# Reading the interface between a minibinder and Protein ApaG

The target is Protein ApaG from Betaproteobacteria.

Target sequence: MSNSPLTVQVEPRFLADQSSAGDGIYTFSYTITVTNTATVPMQLIARRWVINDASGHTQEVKGLGVIGQQPLLAPGESFRYTSGCRLQAPSGTMHGSYFVVSEEGERFDVPVPMFVLEADADGAAGTRVLH

Starting binder sequence: RREMLLFKFISREGRIYYYLLTALGKKLHVYIFDEDMDVSGFVIDASTDEEGYEKYKAFIEGLKRDAKEVYRVFPNGTQKRVN

The two are predicted to dock like this:
């Protein structure tokens, strides 16, 4: 039984100005930081997402890398990126995994625990609320 | 020297496969996966680092010969055709 070599932090945002309730389009971004906590280099090779919305619609997204890259992370190194998705309802969830390989050839499936996507009536479109 | 190499292989039928080669000393791990991210793989053993490197090169040359197109895929996402 192996431990996960990466930690994963997720910051979802609702993008109101890229959404239309009348058209059933709810757009979100998610900013992810992955950190290599192992003692050897790790490469993030691919991702898999399962996205469920409140209307019962499910999407599965699989593909090479993230944002067109397969980041190679030295021990202690982080990679931060932002991507997006669209739902047919104002709320939903995402969960998934990364396919990761160490420089020593060991394969890992790194889980990304479920996180919530929720449209916010007061949220700023495409911007962060700073306090 | 350790190397992790990723190749995009386009078959003559237009199917896309990825080959991730890792070489650490005498063990050559090869992972093979498709666009659905179903992963398989195997290990090639070698008696010396030089033999390992030669087997590694031979494997890559086989990919170039068998594919319609083969690209080296770099960590930053750049792809360079190699056949």

All structures and binding effects here are model predictions, so experiments might show something different.

## Strand 3, the following loop and position 24

The first variant puts threonine in place of Tyr31, on the binder's third strand. Modelling suggests unchanged binding relative to the parent sequence, meaning the best design so far. Tyrosine lies against target Phe99, Gly105 and Arg107 and hydrogen-bonds to the backbone of Gly105, whereas the shorter threonine reaches only Arg107. The missing contacts seem to cost little, but a tie leaves the parent sequence as it is.

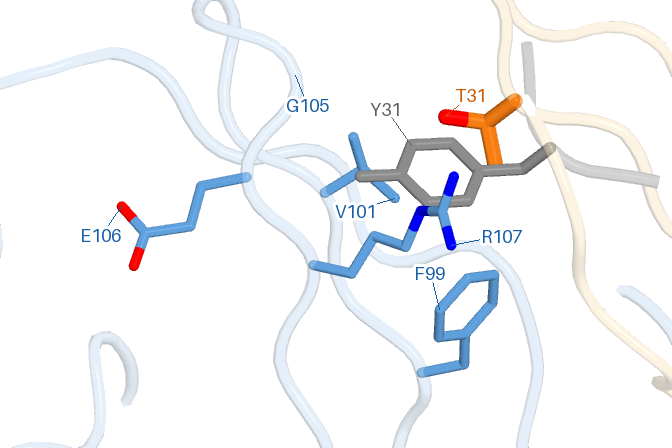
Threonine (orange, as for all new side chains) in place of Tyr31 (gray, as for all old ones), with target Phe99, Gly105 and Arg107 in blue. Each close-up shows one of several predicted models, with close polar atoms joined by dashes; the text goes by what most predictions agree on, which may be fewer bonds.

With tyrosine in place of Glu35, in the binder loop after strand 3, predicted binding is worse than for the parent sequence. Glutamate only grazes target Lys62, while tyrosine settles against target Gly63. Opposite charges attract even without close contact, so removing a negative charge near the lysine may cost more than the ring supplies. Glu35 stays.

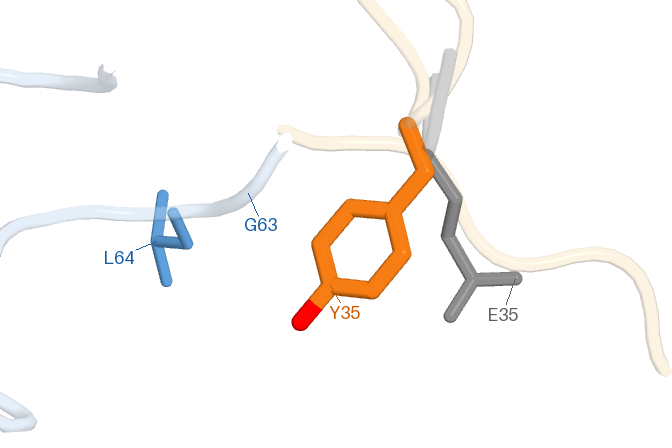
Tyrosine in place of Glu35, beside target Gly63 and Leu64.

The computed affinity of a variant with glutamine in place of Leu24, on binder strand 2, comes out even with the parent sequence. Leucine has no lasting contact with the target, and glutamine reaches target Glu104. A polar amide is a reasonable neighbour for an acidic loop residue, but this contact brings no evident benefit, and the substitution is set aside.

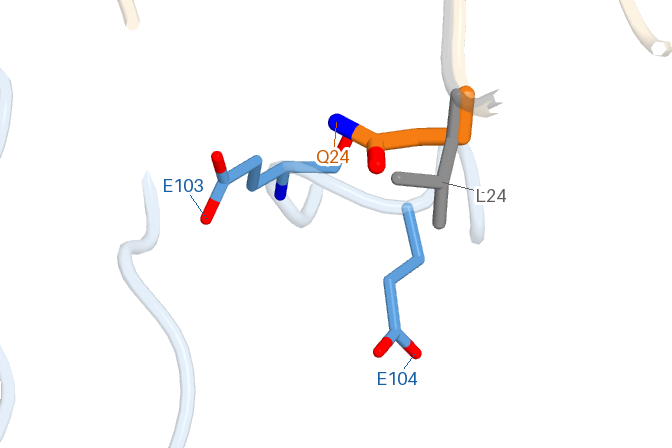
Glutamine in place of Leu24, near target Glu103 and Glu104.

The predicted effect of valine in place of the binder's Tyr31 is neutral. Like threonine, valine keeps only the contact with target Arg107. Meanwhile binder Thr22 gains contact with target Glu103 and hydrogen bonds to the backbones of Glu103 and Gly105, and binder Met37 loses target Gly63. Thr22 may be making up for the missing tyrosine, which shows why neighbouring residues deserve inspection. Tyr31 is retained.

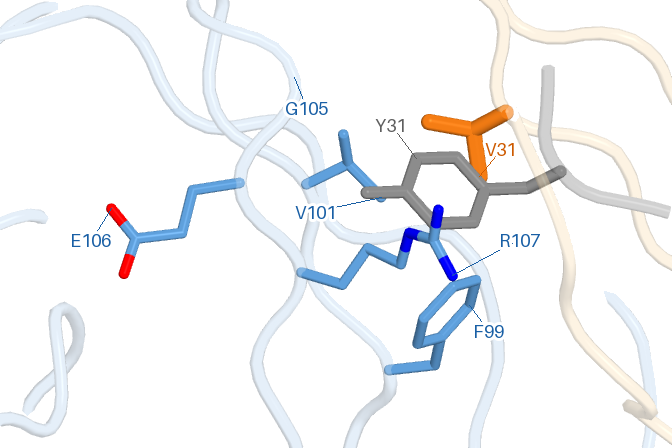
Valine in place of Tyr31, with target Phe99, Gly105 and Arg107.

## Strand 4 and the contacts around target Glu104 and Arg107

In the model, glycine in place of Met37, on binder strand 4, appears to compromise binding. Methionine rests on target Gly63 and Leu64, whereas glycine, lacking a side chain, holds no stable contact. Lost nonpolar packing is a likely cause, and glycine's flexibility may also loosen the strand. Met37 is kept.

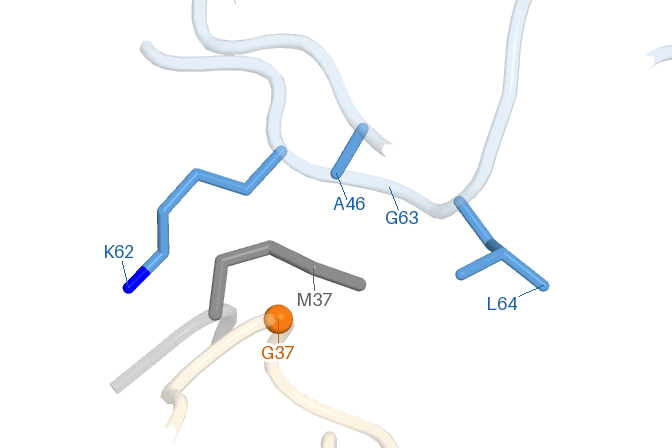
Glycine in place of Met37, opposite target Ala46, Lys62, Gly63 and Leu64.

Evaluating asparagine in place of the binder's Leu24 suggests better predicted binding. Asparagine meets target Glu104, where leucine has no steady partner. Glutamine reaches the same residue without a gain, so the contact alone does not explain the result; perhaps the shorter side chain fits more easily. Asn24 becomes part of the parent sequence.

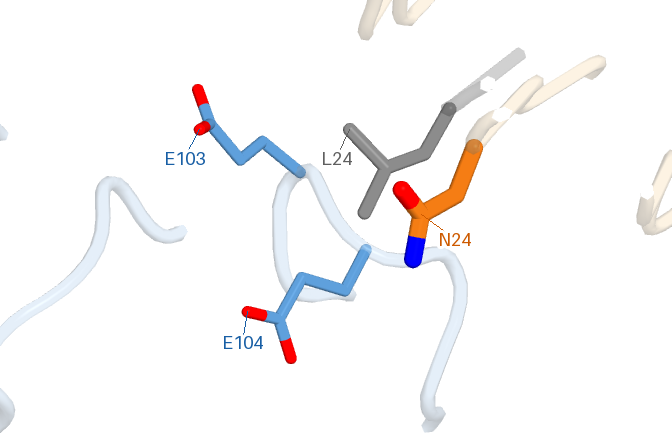
Asparagine in place of Leu24, near target Glu103 and Glu104.

Compared with this updated parent sequence, glutamine in place of the binder's Tyr31 is predicted to bind less well. Glutamine preserves the hydrogen bond to the backbone of target Gly105 and adds one to Arg107, but gives up Phe99. Binder Met37 gains target Ala46, while binder Leu6 loses target Leu64 and binder Asp38 loses its salt bridge to target Lys62. These scattered losses may outweigh the added hydrogen bond, and tyrosine stays.

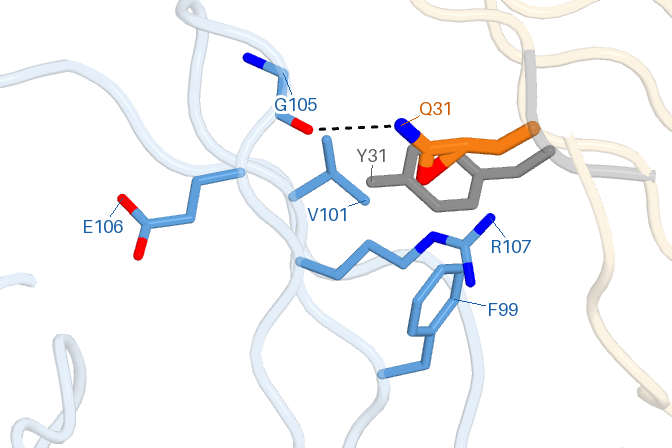
Glutamine in place of Tyr31, with target Phe99, Gly105 and Arg107.

The next variant combines leucine in place of Met37 with tyrosine in place of Val39, both on binder strand 4. Its modelled affinity comes out level with the parent sequence. Leucine keeps target Lys62 and Gly63 but loses Leu64; tyrosine keeps target Phe99 and adds packing and a hydrogen bond with Arg107. Binder Leu6 also loses target Leu64, and the salt bridge from binder Arg2 to target Glu103 disappears. Gains and losses may cancel, but the two substitutions cannot be judged separately. Neither is carried forward.

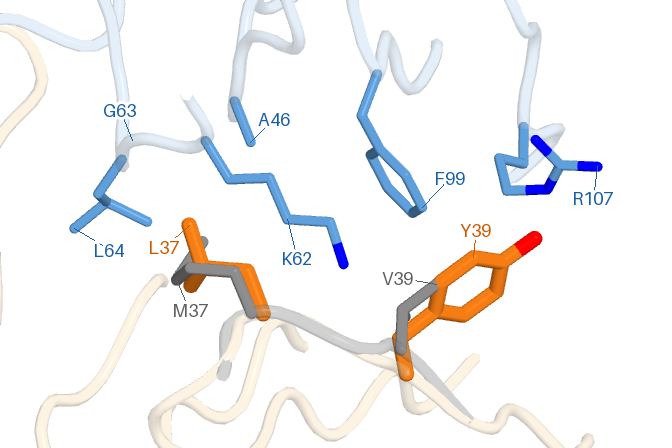
Leucine in place of Met37 and tyrosine in place of Val39, with target Lys62, Gly63, Leu64, Phe99 and Arg107.

## Strand 1, facing target Gln43 and Gln70

The effect of histidine in place of Leu6, on binder strand 1, is a large reduction in predicted binding. Histidine touches target Leu64 and Gln70, as leucine does, and even hydrogen-bonds to Gln70. However, binder Arg2 loses its packing and salt bridge with target Glu103, and binder Pro75 loses target Leu72. A rigid, polar ring may fit this spot poorly enough to disturb other contacts. Leu6 remains.

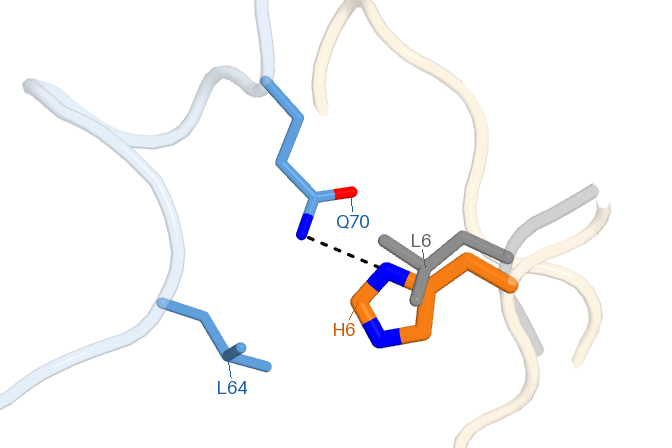
Histidine in place of Leu6, beside target Leu64 and Gln70.

By the calculations, glutamine in place of Met4, on the same binder strand, appears neutral. Methionine spreads across target Gln43, Val101, Ser102 and Glu103, while glutamine simply hydrogen-bonds to Gln43. Pairing the amides may compensate for the lost packing. The parent sequence keeps Met4.

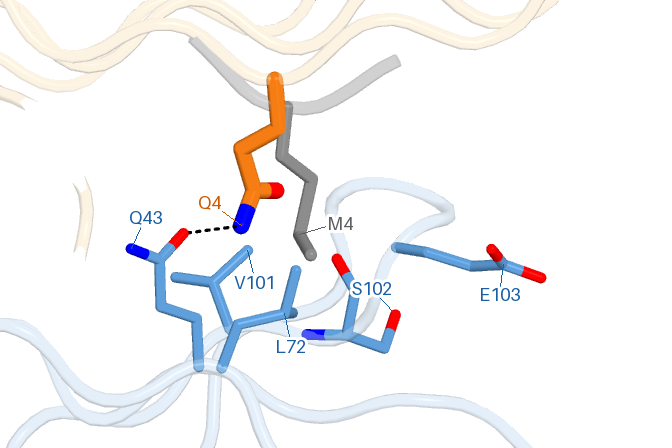
Glutamine in place of Met4, among target Gln43, Val101, Ser102 and Glu103.

Modelling tyrosine in place of the binder's Leu6 suggests far poorer binding. Leucine sits against target Leu64 and Gln70, but the tyrosine variant cannot be placed reliably on the target, so its contacts are unknown. Together with the histidine result, this hints that the position suits an aliphatic side chain better than an aromatic ring. Leucine is again retained.

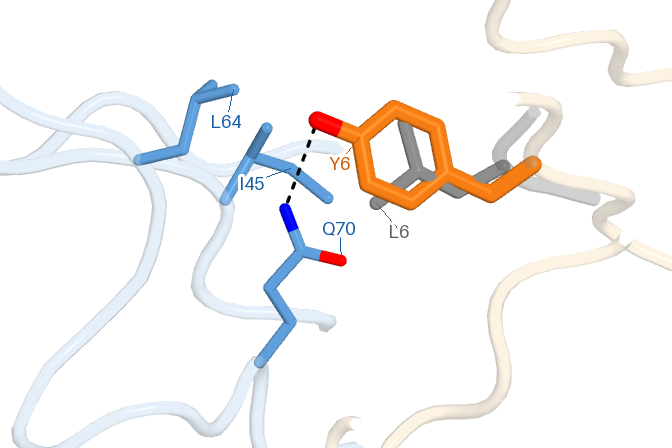
Tyrosine in place of Leu6, with target Ile45, Leu64 and Gln70.

## Strand 5 and the surface facing target Gly105

With phenylalanine in place of the binder's Tyr31, computed binding is far worse than for the parent sequence. Removing the hydroxyl removes the hydrogen bond to target Gly105, and the ring leaves Phe99 to lie against Val101, Gly105 and Arg107. Binder Phe33, Met37 and Val39 gain contacts, but binder Arg2 and Asp38 lose their salt bridges. Threonine and valine drop the same side-chain hydrogen bond harmlessly in the earlier parent sequence, so the trouble may instead be a bulky ring settling differently. Tyr31 stays.

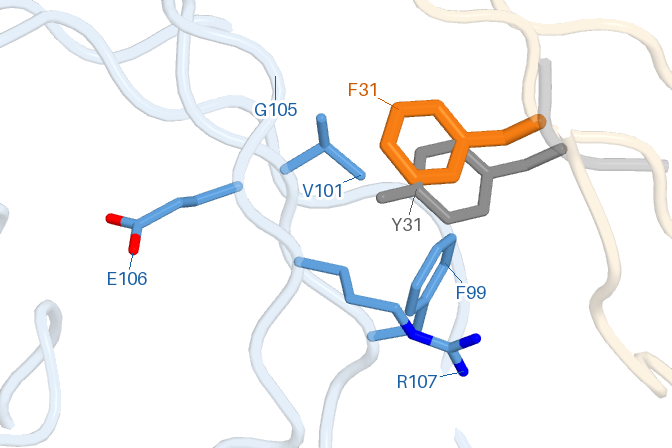
Phenylalanine in place of Tyr31, with target Phe99, Val101, Gly105 and Arg107.

The expected affinity with isoleucine in place of Phe74, on binder strand 5, roughly matches that of the parent sequence. Either side chain merely brushes target Gln70, consistent with a peripheral position. Binder Arg2 loses its salt bridge to target Glu103 and binder Pro75 loses target Leu72, so those losses alone probably do not explain the large drops in other variants. Phe74 is kept.

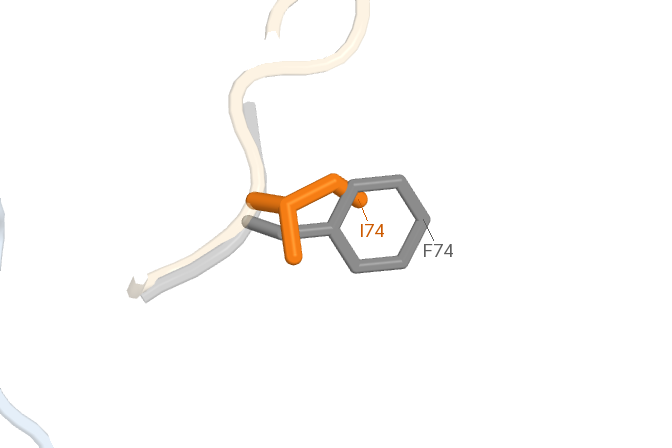
Isoleucine in place of Phe74, with no target residue near enough to show.

The predicted effect of tyrosine in place of His29, on binder strand 3, is a reduction in binding. Histidine touches target Gly105; tyrosine keeps that contact, adds Glu104 and hydrogen-bonds to its backbone. Elsewhere, binder Pro75 loses target Leu72, as it does in the preceding neutral variant. The contacts offer no clear explanation, and His29 remains.

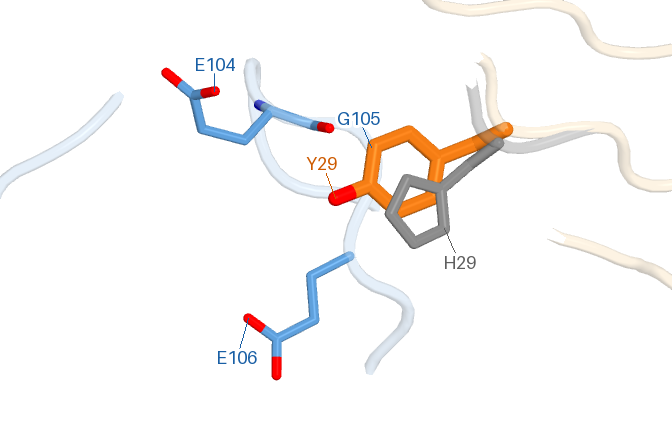
Tyrosine in place of His29, beside target Glu104, Gly105 and Glu106.

Valine in place of Thr22, on binder strand 2, comes together with isoleucine in place of Val73, on strand 5. In the model, the pair appears to boost binding greatly. Threonine touches target Gly105, and valine, which has a methyl where threonine has a hydroxyl, touches Glu103 as well. At position 73, valine skims target Gln70, and the longer isoleucine skims both Gln70 and Leu64. The added nonpolar surface may improve the fit while preserving the branched shape that strands favor, but neither substitution can be credited alone. Both enter the parent sequence.

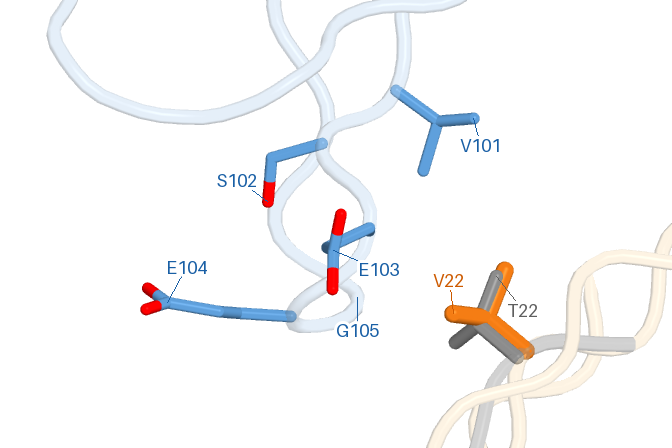
Valine in place of Thr22, alongside the target stretch from Val101 to Gly105.

## The patch at target Ile45 and Phe99, and the target's loops

Modelling leucine in place of Phe33, on binder strand 3, suggests better binding than the new parent sequence. Phenylalanine contacts target Ile45, Ala46 and Phe99; leucine keeps Ile45 and Phe99. Binder Met4 gains target Val101 and Ser102, and binder Tyr31 also gains Val101. In exchange, binder Arg2 and Leu6 lose target Glu103 and Leu64 respectively, and binder Asp36 loses a backbone hydrogen bond to target Lys62. A smaller hydrophobic side chain may let its neighbours settle closer around Val101. Leu33 is carried forward.

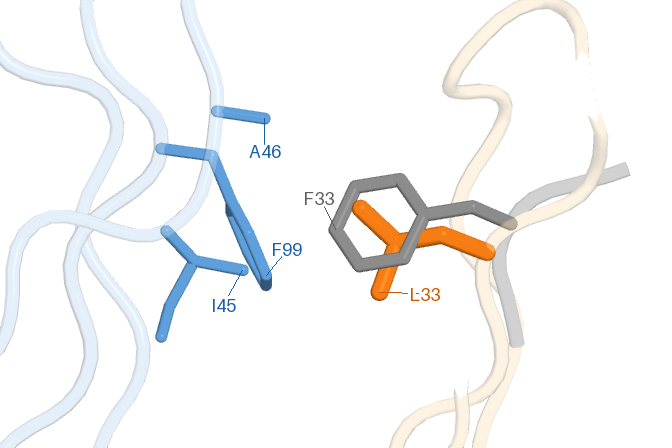
Leucine in place of Phe33, against target Ile45, Ala46 and Phe99.

With alanine in place of the binder's Asn24, predicted binding is equivalent to that of the parent sequence. Both residues touch target Glu104, so the amide seems dispensable at this stage. This fits the idea that compactness matters more here than hydrogen bonding, although leucine and glutamine are compared in an earlier parent sequence. Asn24 stays.

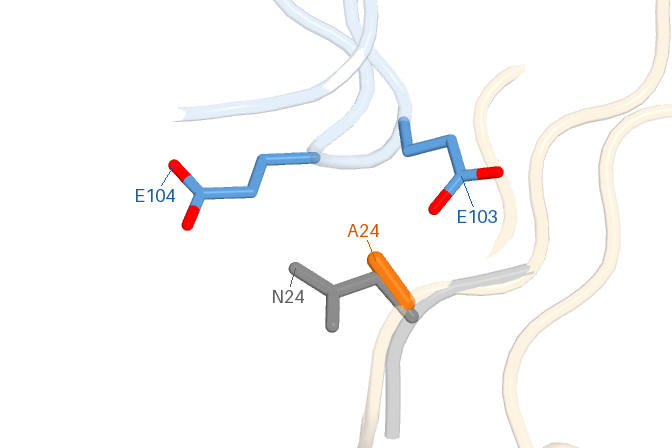
Alanine in place of Asn24, near target Glu103 and Glu104.

The computed affinity with tyrosine in place of Pro75, in a binder loop, comes out behind the parent sequence. Both residues touch target Leu72 and form a backbone-to-backbone hydrogen bond with Gln70. Tyrosine adds target Gln43, while binder Asn24 loses target Glu104. Proline restricts the backbone, and holding the loop in shape may be worth more than the added contact. Pro75 is retained.

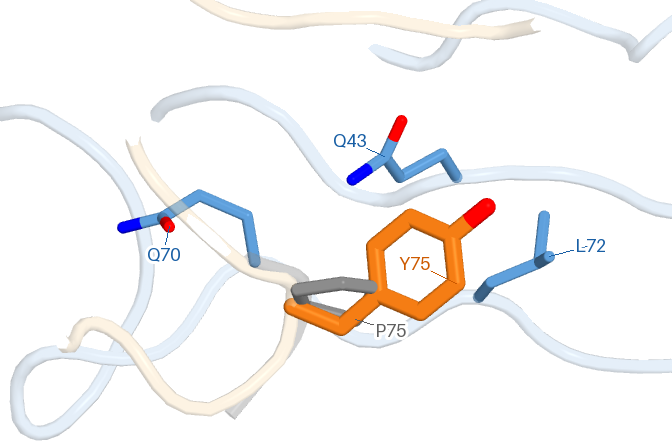
Tyrosine in place of Pro75, with target Gln43, Gln70 and Leu72.

## The whole interface

The best design overall carries valine in place of Thr22, asparagine in place of Leu24, leucine in place of Phe33 and isoleucine in place of Val73. It is predicted to bind far better than the starting sequence, and its interface is modelled with confidence.

Final binder sequence: RREMLLFKFISREGRIYYYLLVANGKKLHVYILDEDMDVSGFVIDASTDEEGYEKYKAFIEGLKRDAKEVYRIFPNGTQKRVN

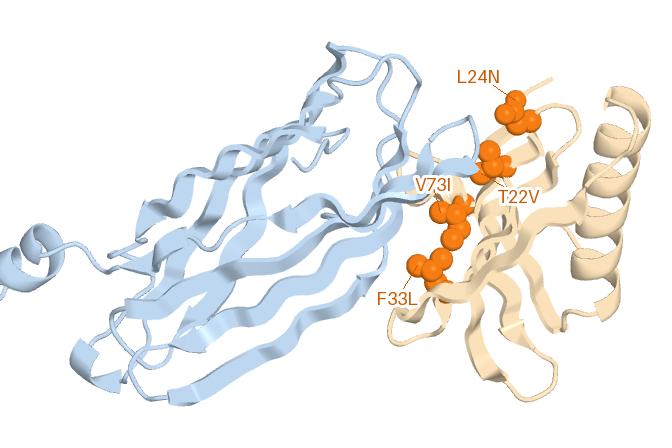
The final complex, with the target in pale blue, the binder in pale orange and side chains that differ from the start as orange spheres.

The predictions favor a binder whose strands cover target Ile45, Leu64, Phe99 and Val101 with largely nonpolar side chains. Binder Tyr18, Leu20, Leu33, Met37 and Val39 provide this cover, with leucine preferred to phenylalanine at position 33. Binder Met4 extends it toward target Gln43, where glutamine serves about as well. Beside target Gln70, the models favor leucine at binder position 6 and proline at 75.

Along target Glu103 to Gly105, the predictions favor compact binder residues: asparagine or alanine at 24, histidine over tyrosine at 29, and valine at 22, whose benefit is seen only together with isoleucine at 73. Binder Tyr31 spans target Phe99, Gly105 and Arg107, though threonine and valine match it in the starting sequence.

The choices predicted to weaken binding are histidine or tyrosine at binder position 6, phenylalanine or glutamine at 31, glycine at 37, and tyrosine at 29, 35 or 75. Several of these add a contact or hydrogen bond, so the predictions appear to favor a side chain that fits with its neighbours over one that simply reaches more of the target.